# Fitting a minibinder to an archaeal tetraphosphatase

How does a small helical protein hold a surface that mixes positive charge with aromatic rings? This site, on an archaeal asymmetrical bis(5'-nucleosyl)-tetraphosphatase, offers arginines and lysines beside exposed tyrosines. Burying a charge costs hydration unless a partner is waiting, while covering a ring calls for a close fit.

All structures and binding effects here are computed, not measured.

Target sequence: MVDERSAGAVVFIMSSNGSGKPEYLLLHYTAGHWDFPKGNIEAGETEKEAAAREIREETGIADVEFVEGFRQIISYRYRKARRLVNKEVVLFLARTKTRDVTISHEHIGFAWKDYDEAMKQLTYKNAKSLLEAAAQFMMKKEKQQAA

Starting binder, 89 residues: MTKEEKEKLKEKLRESIKKTIEKYKNTKDIKGFDRDAHKNLLEIVKKNDFLDDFFIFVFGPGGLESAKLHYEDPEEFLEAVDEFFELQD

Structure prediction before any mutation:
Amino acid sequence: MVDERSAGAVVFIMSSNGSGKPEYLLLHYTAGHWDFPKGNIEAGETEKEAAAREIREETGIADVEFVEGFRQIISYRYRKARRLVNKEVVLFLARTKTRDVTISHEHIGFAWKDYDEAMKQLTYKNAKSLLEAAAQFMMKKEKQQAA
Amino acid sequence: MTKEEKEKLKEKLRESIKKTIEKYKNTKDIKGFDRDAHKNLLEIVKKNDFLDDFFIFVFGPGGLESAKLHYEDPEEFLEAVDEFFELQD
């Protein structure tokens, strides 16, 4: 049974310097860890509406385009007020052309990093695994387009 | 990890939390409390295989809601550490 649901995304921008490499948006949370933007799904929202809203609220980015076919679920259990809460987080892959970021009060910084540097910076294994899945998905999509 | 190593680690984590609770008692600095608690605990567990599991279980989604809960009910914070280790076996 799922007690709480959140949505968010791996947000990326394509380098303008001609390299064609994606850079990924990482947020530095006030508690000190680095992760992707995400937040609770509100009543009446679709998962993508919630993800887009949370991205806008946390980063100021309003021009995300979700990459079709990428949807990952991270499930975990945590303790809240002496109860165990079953949490589900739905993560999408979102392209933006906006590099300017205005972080919310819940964050102390942000960074655009390529794959290797993002893998070093992310704090938790589930975020690293999500990034790996996103990068693999994008490579598979490029191969299909070239075929 | 042996049972002895787990118990020693648990007590080390509990002591870190107790020190942070005392440092921020009556300050109303919930953000500073959360930042220091997270930082000090991370230093203790950063090379352990369960780092993700520990932080996810104790802090959940994090943020100010989590921080306020732990600040206003410090026993809840300590109990979360205890329960994490109980559920590992």

Initially, the binder's helix 3 lies against target Y76, Y124 and R79, while acidic residues in and near helices 4 and 5 face target R79, K80 and R82. Each step makes one mutation in the best design so far and is compared with that design.

## 1. F55->R

Binder F55, in helix 3, rests against target Y124. The F55->R substitution reduces predicted affinity and is dropped.

Arginine still reaches Y124, and binder L42 now joins it, but the salt bridge from binder E65 to target K80 disappears. A flexible, charged side chain probably covers the tyrosine less well than a phenyl ring.

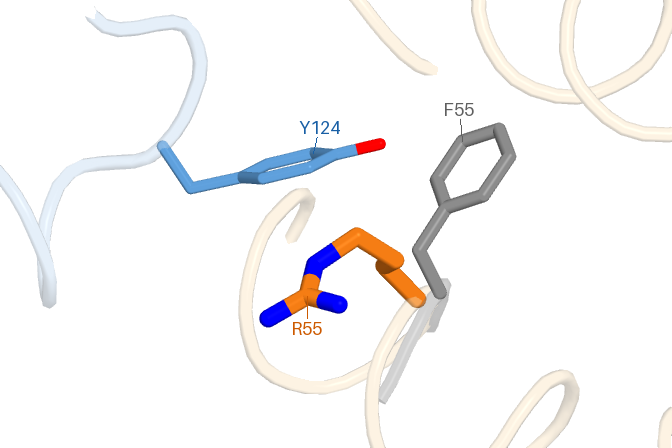
F55->R beside target Y124, with the old side chain in gray, the new one in orange and target residues in blue. Throughout, dashed lines are the polar contacts of just the one model drawn; the text counts only contacts that most of the models share.

## 2. F57->W

Binder F57, also in helix 3, lies against target R79 and L84 and makes a backbone-to-backbone hydrogen bond with R79. With tryptophan here, modelled binding deteriorates, so phenylalanine stays.

The larger ring keeps those contacts and adds target Y78, while binder L51 loses touch with target Y124. The extra bulk may shift the helix slightly.

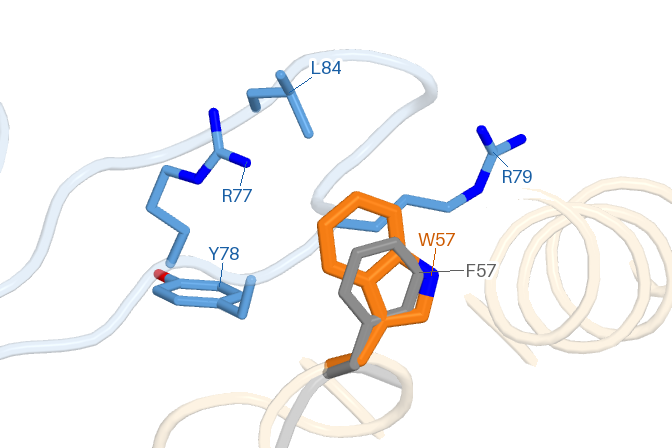
F57->W with target R77, Y78, R79 and L84.

## 3. L87->Q

Binder L87, in helix 5, only grazes target R77 and L84. Predicted affinity for the L87->Q variant stays about the same, and the mutation is not kept.

Glutamine makes no lasting contact, suggesting that this peripheral position contributes little.

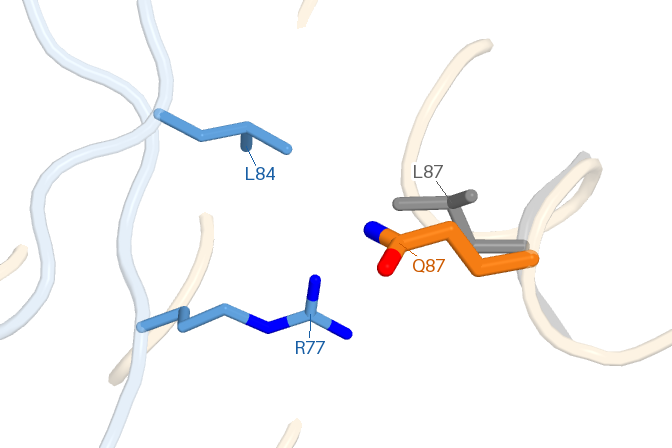
L87->Q near target R77 and L84.

## 4. E75->R

Binder E75, in helix 5, sits at the edge of contact with target R82. The computed verdict on E75->R is strongly detrimental, and glutamate is retained.

The variant cannot be placed reliably on the target. The old residue's faint contact does not explain this, though its negative charge may help attract the basic loop from a distance.

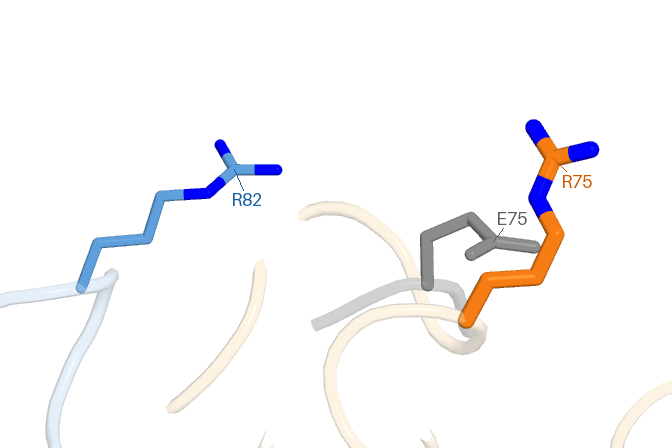
E75->R near target R82.

## 5. E79->V

Binder E79, in helix 5, forms salt bridges with target R79 and R82. Changing it to valine loosens the predicted grip, so the mutation is discarded.

Valine merely brushes R79. Binder E76 also loses its contacts with target A81, and binder A80 no longer rests on R79. The carboxylate seems both to pair with the arginines and to keep its neighbours seated.

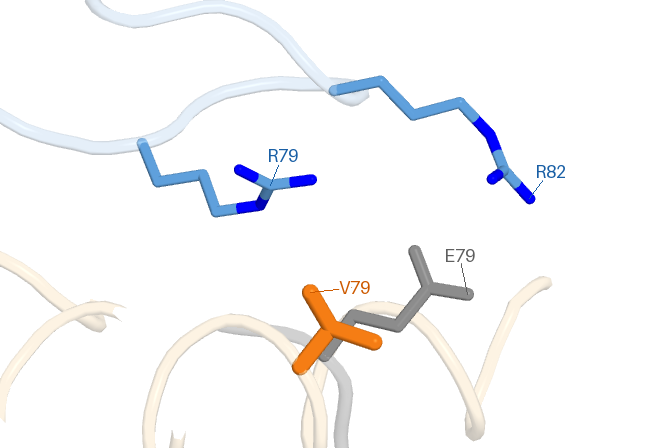
E79->V with target R79 and R82.

## 6. E76->R

Binder E76, in helix 5, pairs with target R79 and R82, and both nestles against A81 and R82 and hydrogen-bonds to their backbone. E76->R greatly destabilizes the modelled complex and is rejected.

No dependable binding arrangement emerges. A site that surrounds a carboxylate with positive charges and hydrogen-bond donors would be expected to repel arginine.

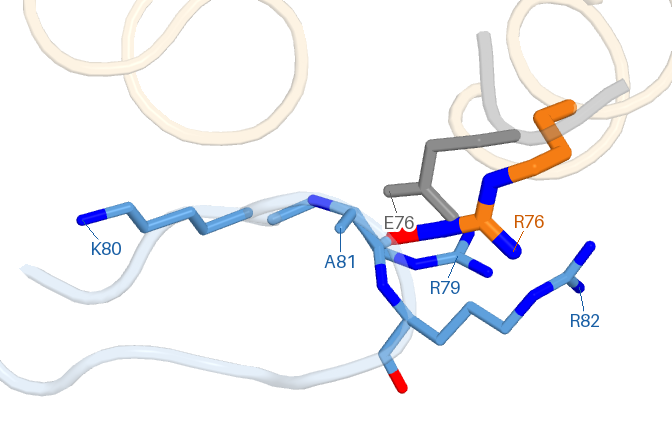
E76->R with target R79, K80, A81 and R82.

## 7. K10->R

Binder K10, in helix 1, has no persistent contact with the target. The K10->R substitution is essentially neutral for predicted affinity and is not adopted.

Arginine keeps the charge and likewise stays clear of the interface. The salt bridge from binder E76 to target R82 drops out of the model, with no evident link to this mutation.

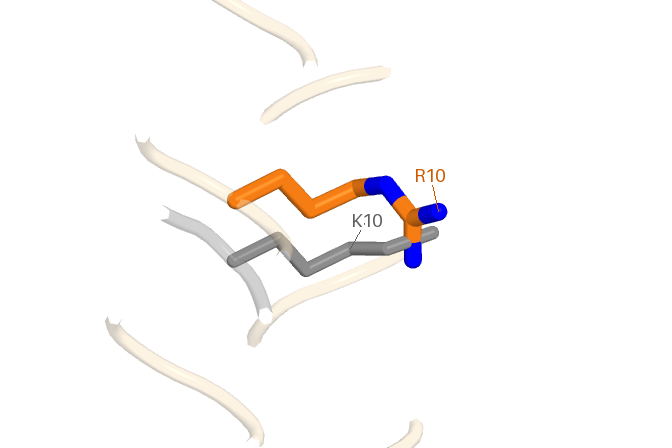
K10->R, with no target residue close enough to be drawn.

## 8. A80->Q

Binder A80, in helix 5, sets its methyl group against target R79. With glutamine, computed binding deteriorates sharply, so alanine remains.

Glutamine still touches R79 and adds a hydrogen bond to its backbone. The contacts alone do not explain the loss, but the spot may suit only a small residue that fits the helix well.

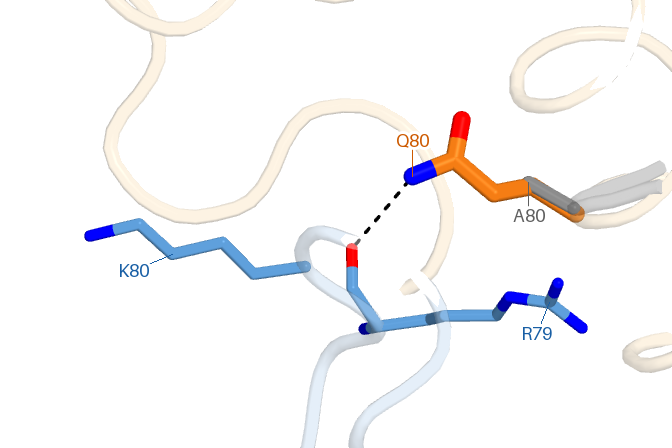
A80->Q with target R79 and K80.

## 9. D73->F

Binder D73, in the loop before helix 5, forms a salt bridge with target R82. Predicted affinity for the D73->F variant goes far down, and it is set aside.

The model finds no convincing placement for it. Phenylalanine removes a charge partner for R82 and may also disturb the turn into helix 5, a role that often suits aspartate.

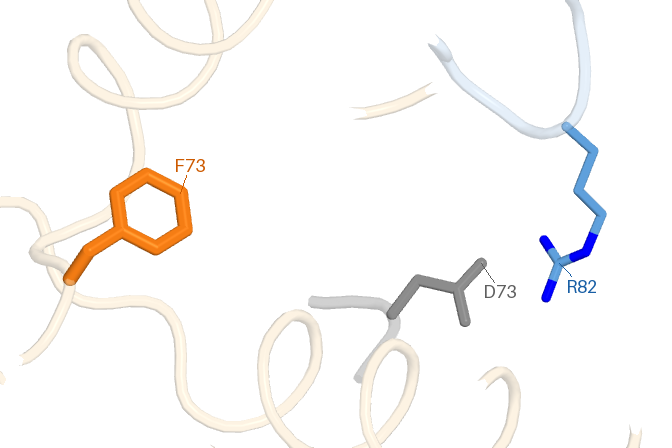
D73->F laid onto the earlier design's pose, beside target R82.

## 10. A80->N

Binder A80, resting on target R79, now becomes asparagine. The predicted effect is detrimental, though milder than with glutamine, and alanine stays.

Asparagine touches R79 and hydrogen-bonds to it. Binder L64, E83 and L87 gain packing against target E106, R79 and L84, respectively, but binder E76 loses its salt bridge to target R82. Making room for the amide may reseat the helix unfavorably.

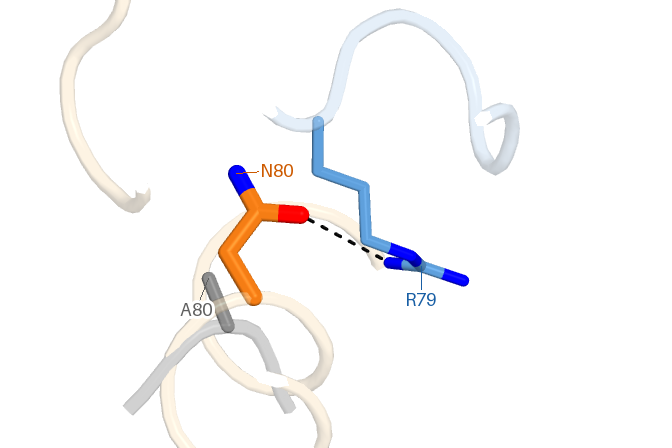
A80->N beside target R79.

## 11. E75->Y

Binder E75, on the fringe of target R82, is replaced by tyrosine. The predicted grip is greatly loosened, and the mutation is dropped.

As with arginine, the binder's placement becomes uncertain. Since a neutral and a positive replacement both fare badly, the likely common cause is loss of the acid, whether it serves attraction or the binder's own fold.

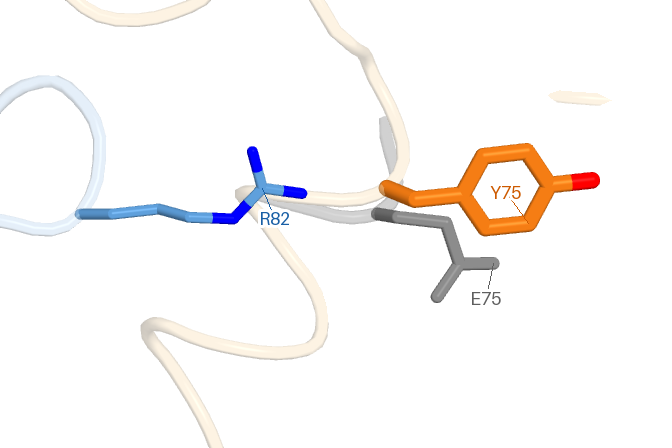
E75->Y near target R82.

## 12. I56->L

Binder I56, in helix 3, lies against target Y76. I56->L stabilizes the predicted complex, and this variant becomes the best design so far.

Leucine touches the same tyrosine, while the hydrogen bond from binder K31 to the backbone of target H105 is lost, so the contacts do not account for the gain. Leucine branches farther from the backbone than isoleucine and may sit more comfortably in the helix and against the ring.

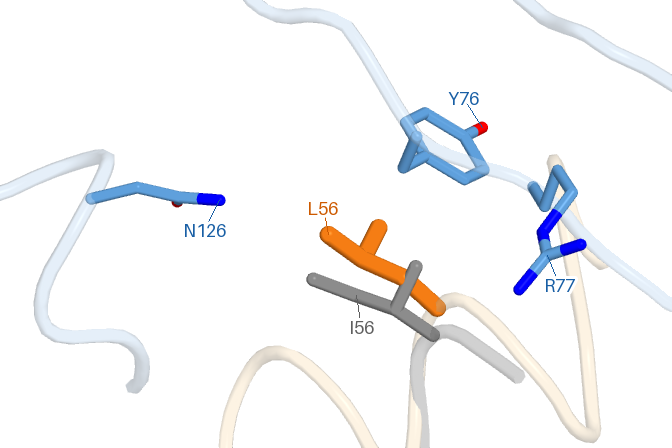
I56->L with target Y76, R77 and N126.

## 13. E76->H

Binder E76, which engages target R79, A81 and R82, now becomes histidine. The substitution reduces predicted affinity, less severely than arginine did, and is not kept.

Histidine preserves the packing and backbone hydrogen bonds at A81 and R82, and hydrogen-bonds to R79. Both salt bridges are gone, however, as is the one from binder E65 to target K80. Hydrogen bonds apparently replace only part of what the negative charge supplies.

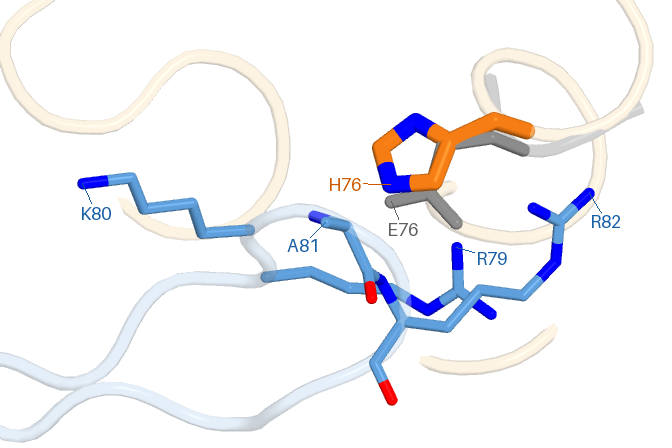
E76->H with target R79, K80, A81 and R82.

## 14. L56->Y

Binder L56, introduced in step 12, rests on target Y76. With tyrosine, modelled binding holds roughly steady, so leucine is carried forward.

Tyrosine keeps that contact and also reaches target N126. The position appears to have room for a ring, although the added reach brings no clear benefit.

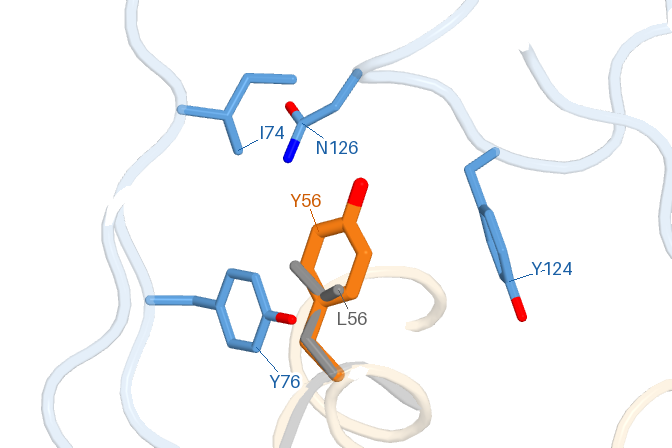
L56->Y with target I74, Y76, Y124 and N126.

## 15. G60->T

Binder G60, in the loop after helix 3, lightly skims target Y76 and Y78. Predicted affinity for the G60->T variant drops steeply, and glycine stays.

Threonine presses against both tyrosines, and binder D34, P61 and L87 gain contacts with target A31, K80 and L84, respectively. These additions do not explain the decline. The loop may need a backbone shape that glycine adopts easily and threonine does not.

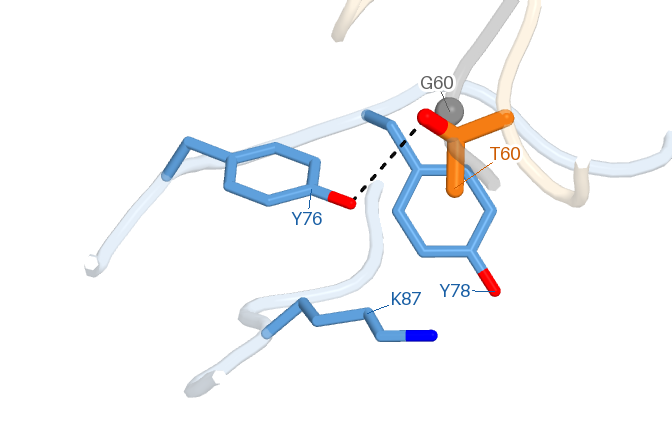
G60->T with target Y76, Y78 and K87.

## 16. L42->F

Binder L42, in helix 2, only just reaches target T123. The computed verdict on L42->F is beneficial, and the variant, which also carries L56, becomes the best design so far.

Phenylalanine makes a real packing contact with T123. Its broader side chain probably fills space that leucine leaves open, with no charge to dehydrate.

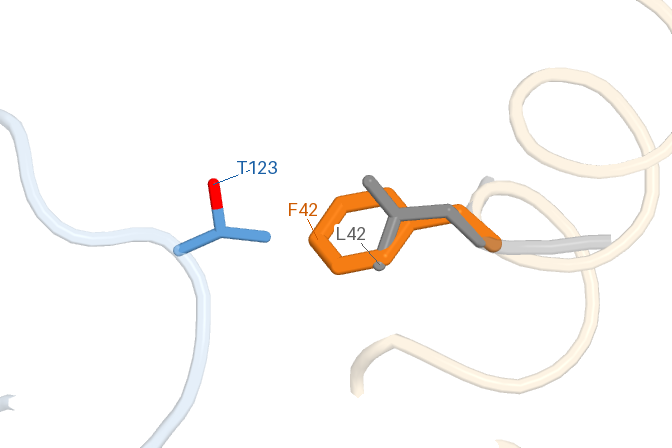
L42->F beside target T123.

## 17. A80->P

Binder A80, against target R79, is changed to proline. This greatly destabilizes the predicted complex, and alanine is retained.

Proline still touches R79, but it lacks the backbone NH that a helix needs and probably distorts helix 5. That would misalign the nearby acids.

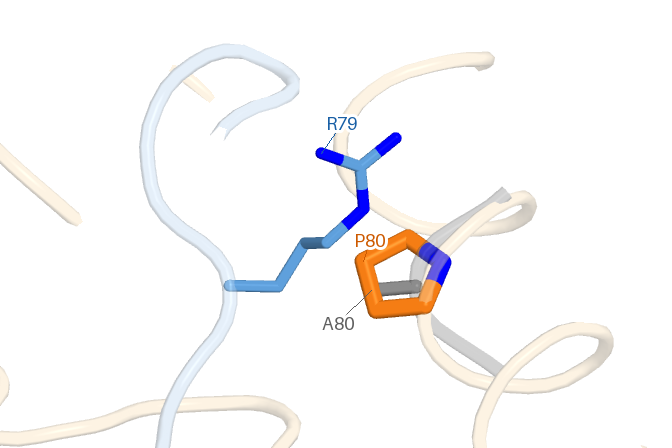
A80->P beside target R79.

## The resulting design

The best design overall combines I56->L and L42->F. It is predicted to bind far better than the start, with a confidently modelled interface in which binder K31 again hydrogen-bonds to the backbone of target H105.

Final sequence: MTKEEKEKLKEKLRESIKKTIEKYKNTKDIKGFDRDAHKNLFEIVKKNDFLDDFFLFVFGPGGLESAKLHYEDPEEFLEAVDEFFELQD

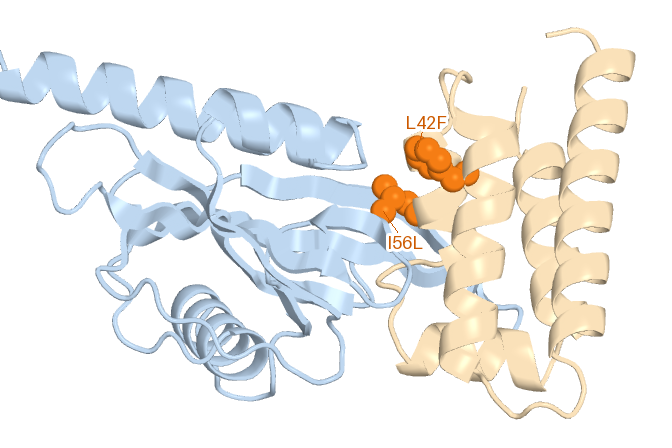
The whole final complex, with the target in pale blue, the binder in pale orange and the side chains that differ from the start as orange spheres.

## What this target wants from a binder

The predictions favor acids facing target R79 and R82. Binder D73, E76 and E79 form salt bridges there, and E75 matters despite its minimal contact. Binder E83 and E65 also pair with target R79 and K80, respectively, while binder D52 hydrogen-bonds to the backbone of target K125 and N126, though these three positions are untested.

Elsewhere, the models favor well-fitted hydrophobic side chains: binder F42 on target T123, F55 on Y124, leucine or tyrosine at binder position 56 on Y76, and F57 against Y78, R79 and L84. Binder position 60 does better as glycine, and position 80 as alanine. Positions 10 and 87 tolerate the one change tried at each.

The predictions argue against neutralizing or reversing the acidic cluster, putting arginine at position 55, enlarging F57 or G60, and placing an amide or proline at position 80. Extra contacts are a poor guide by themselves, since several variants gain them and are still predicted to bind more weakly.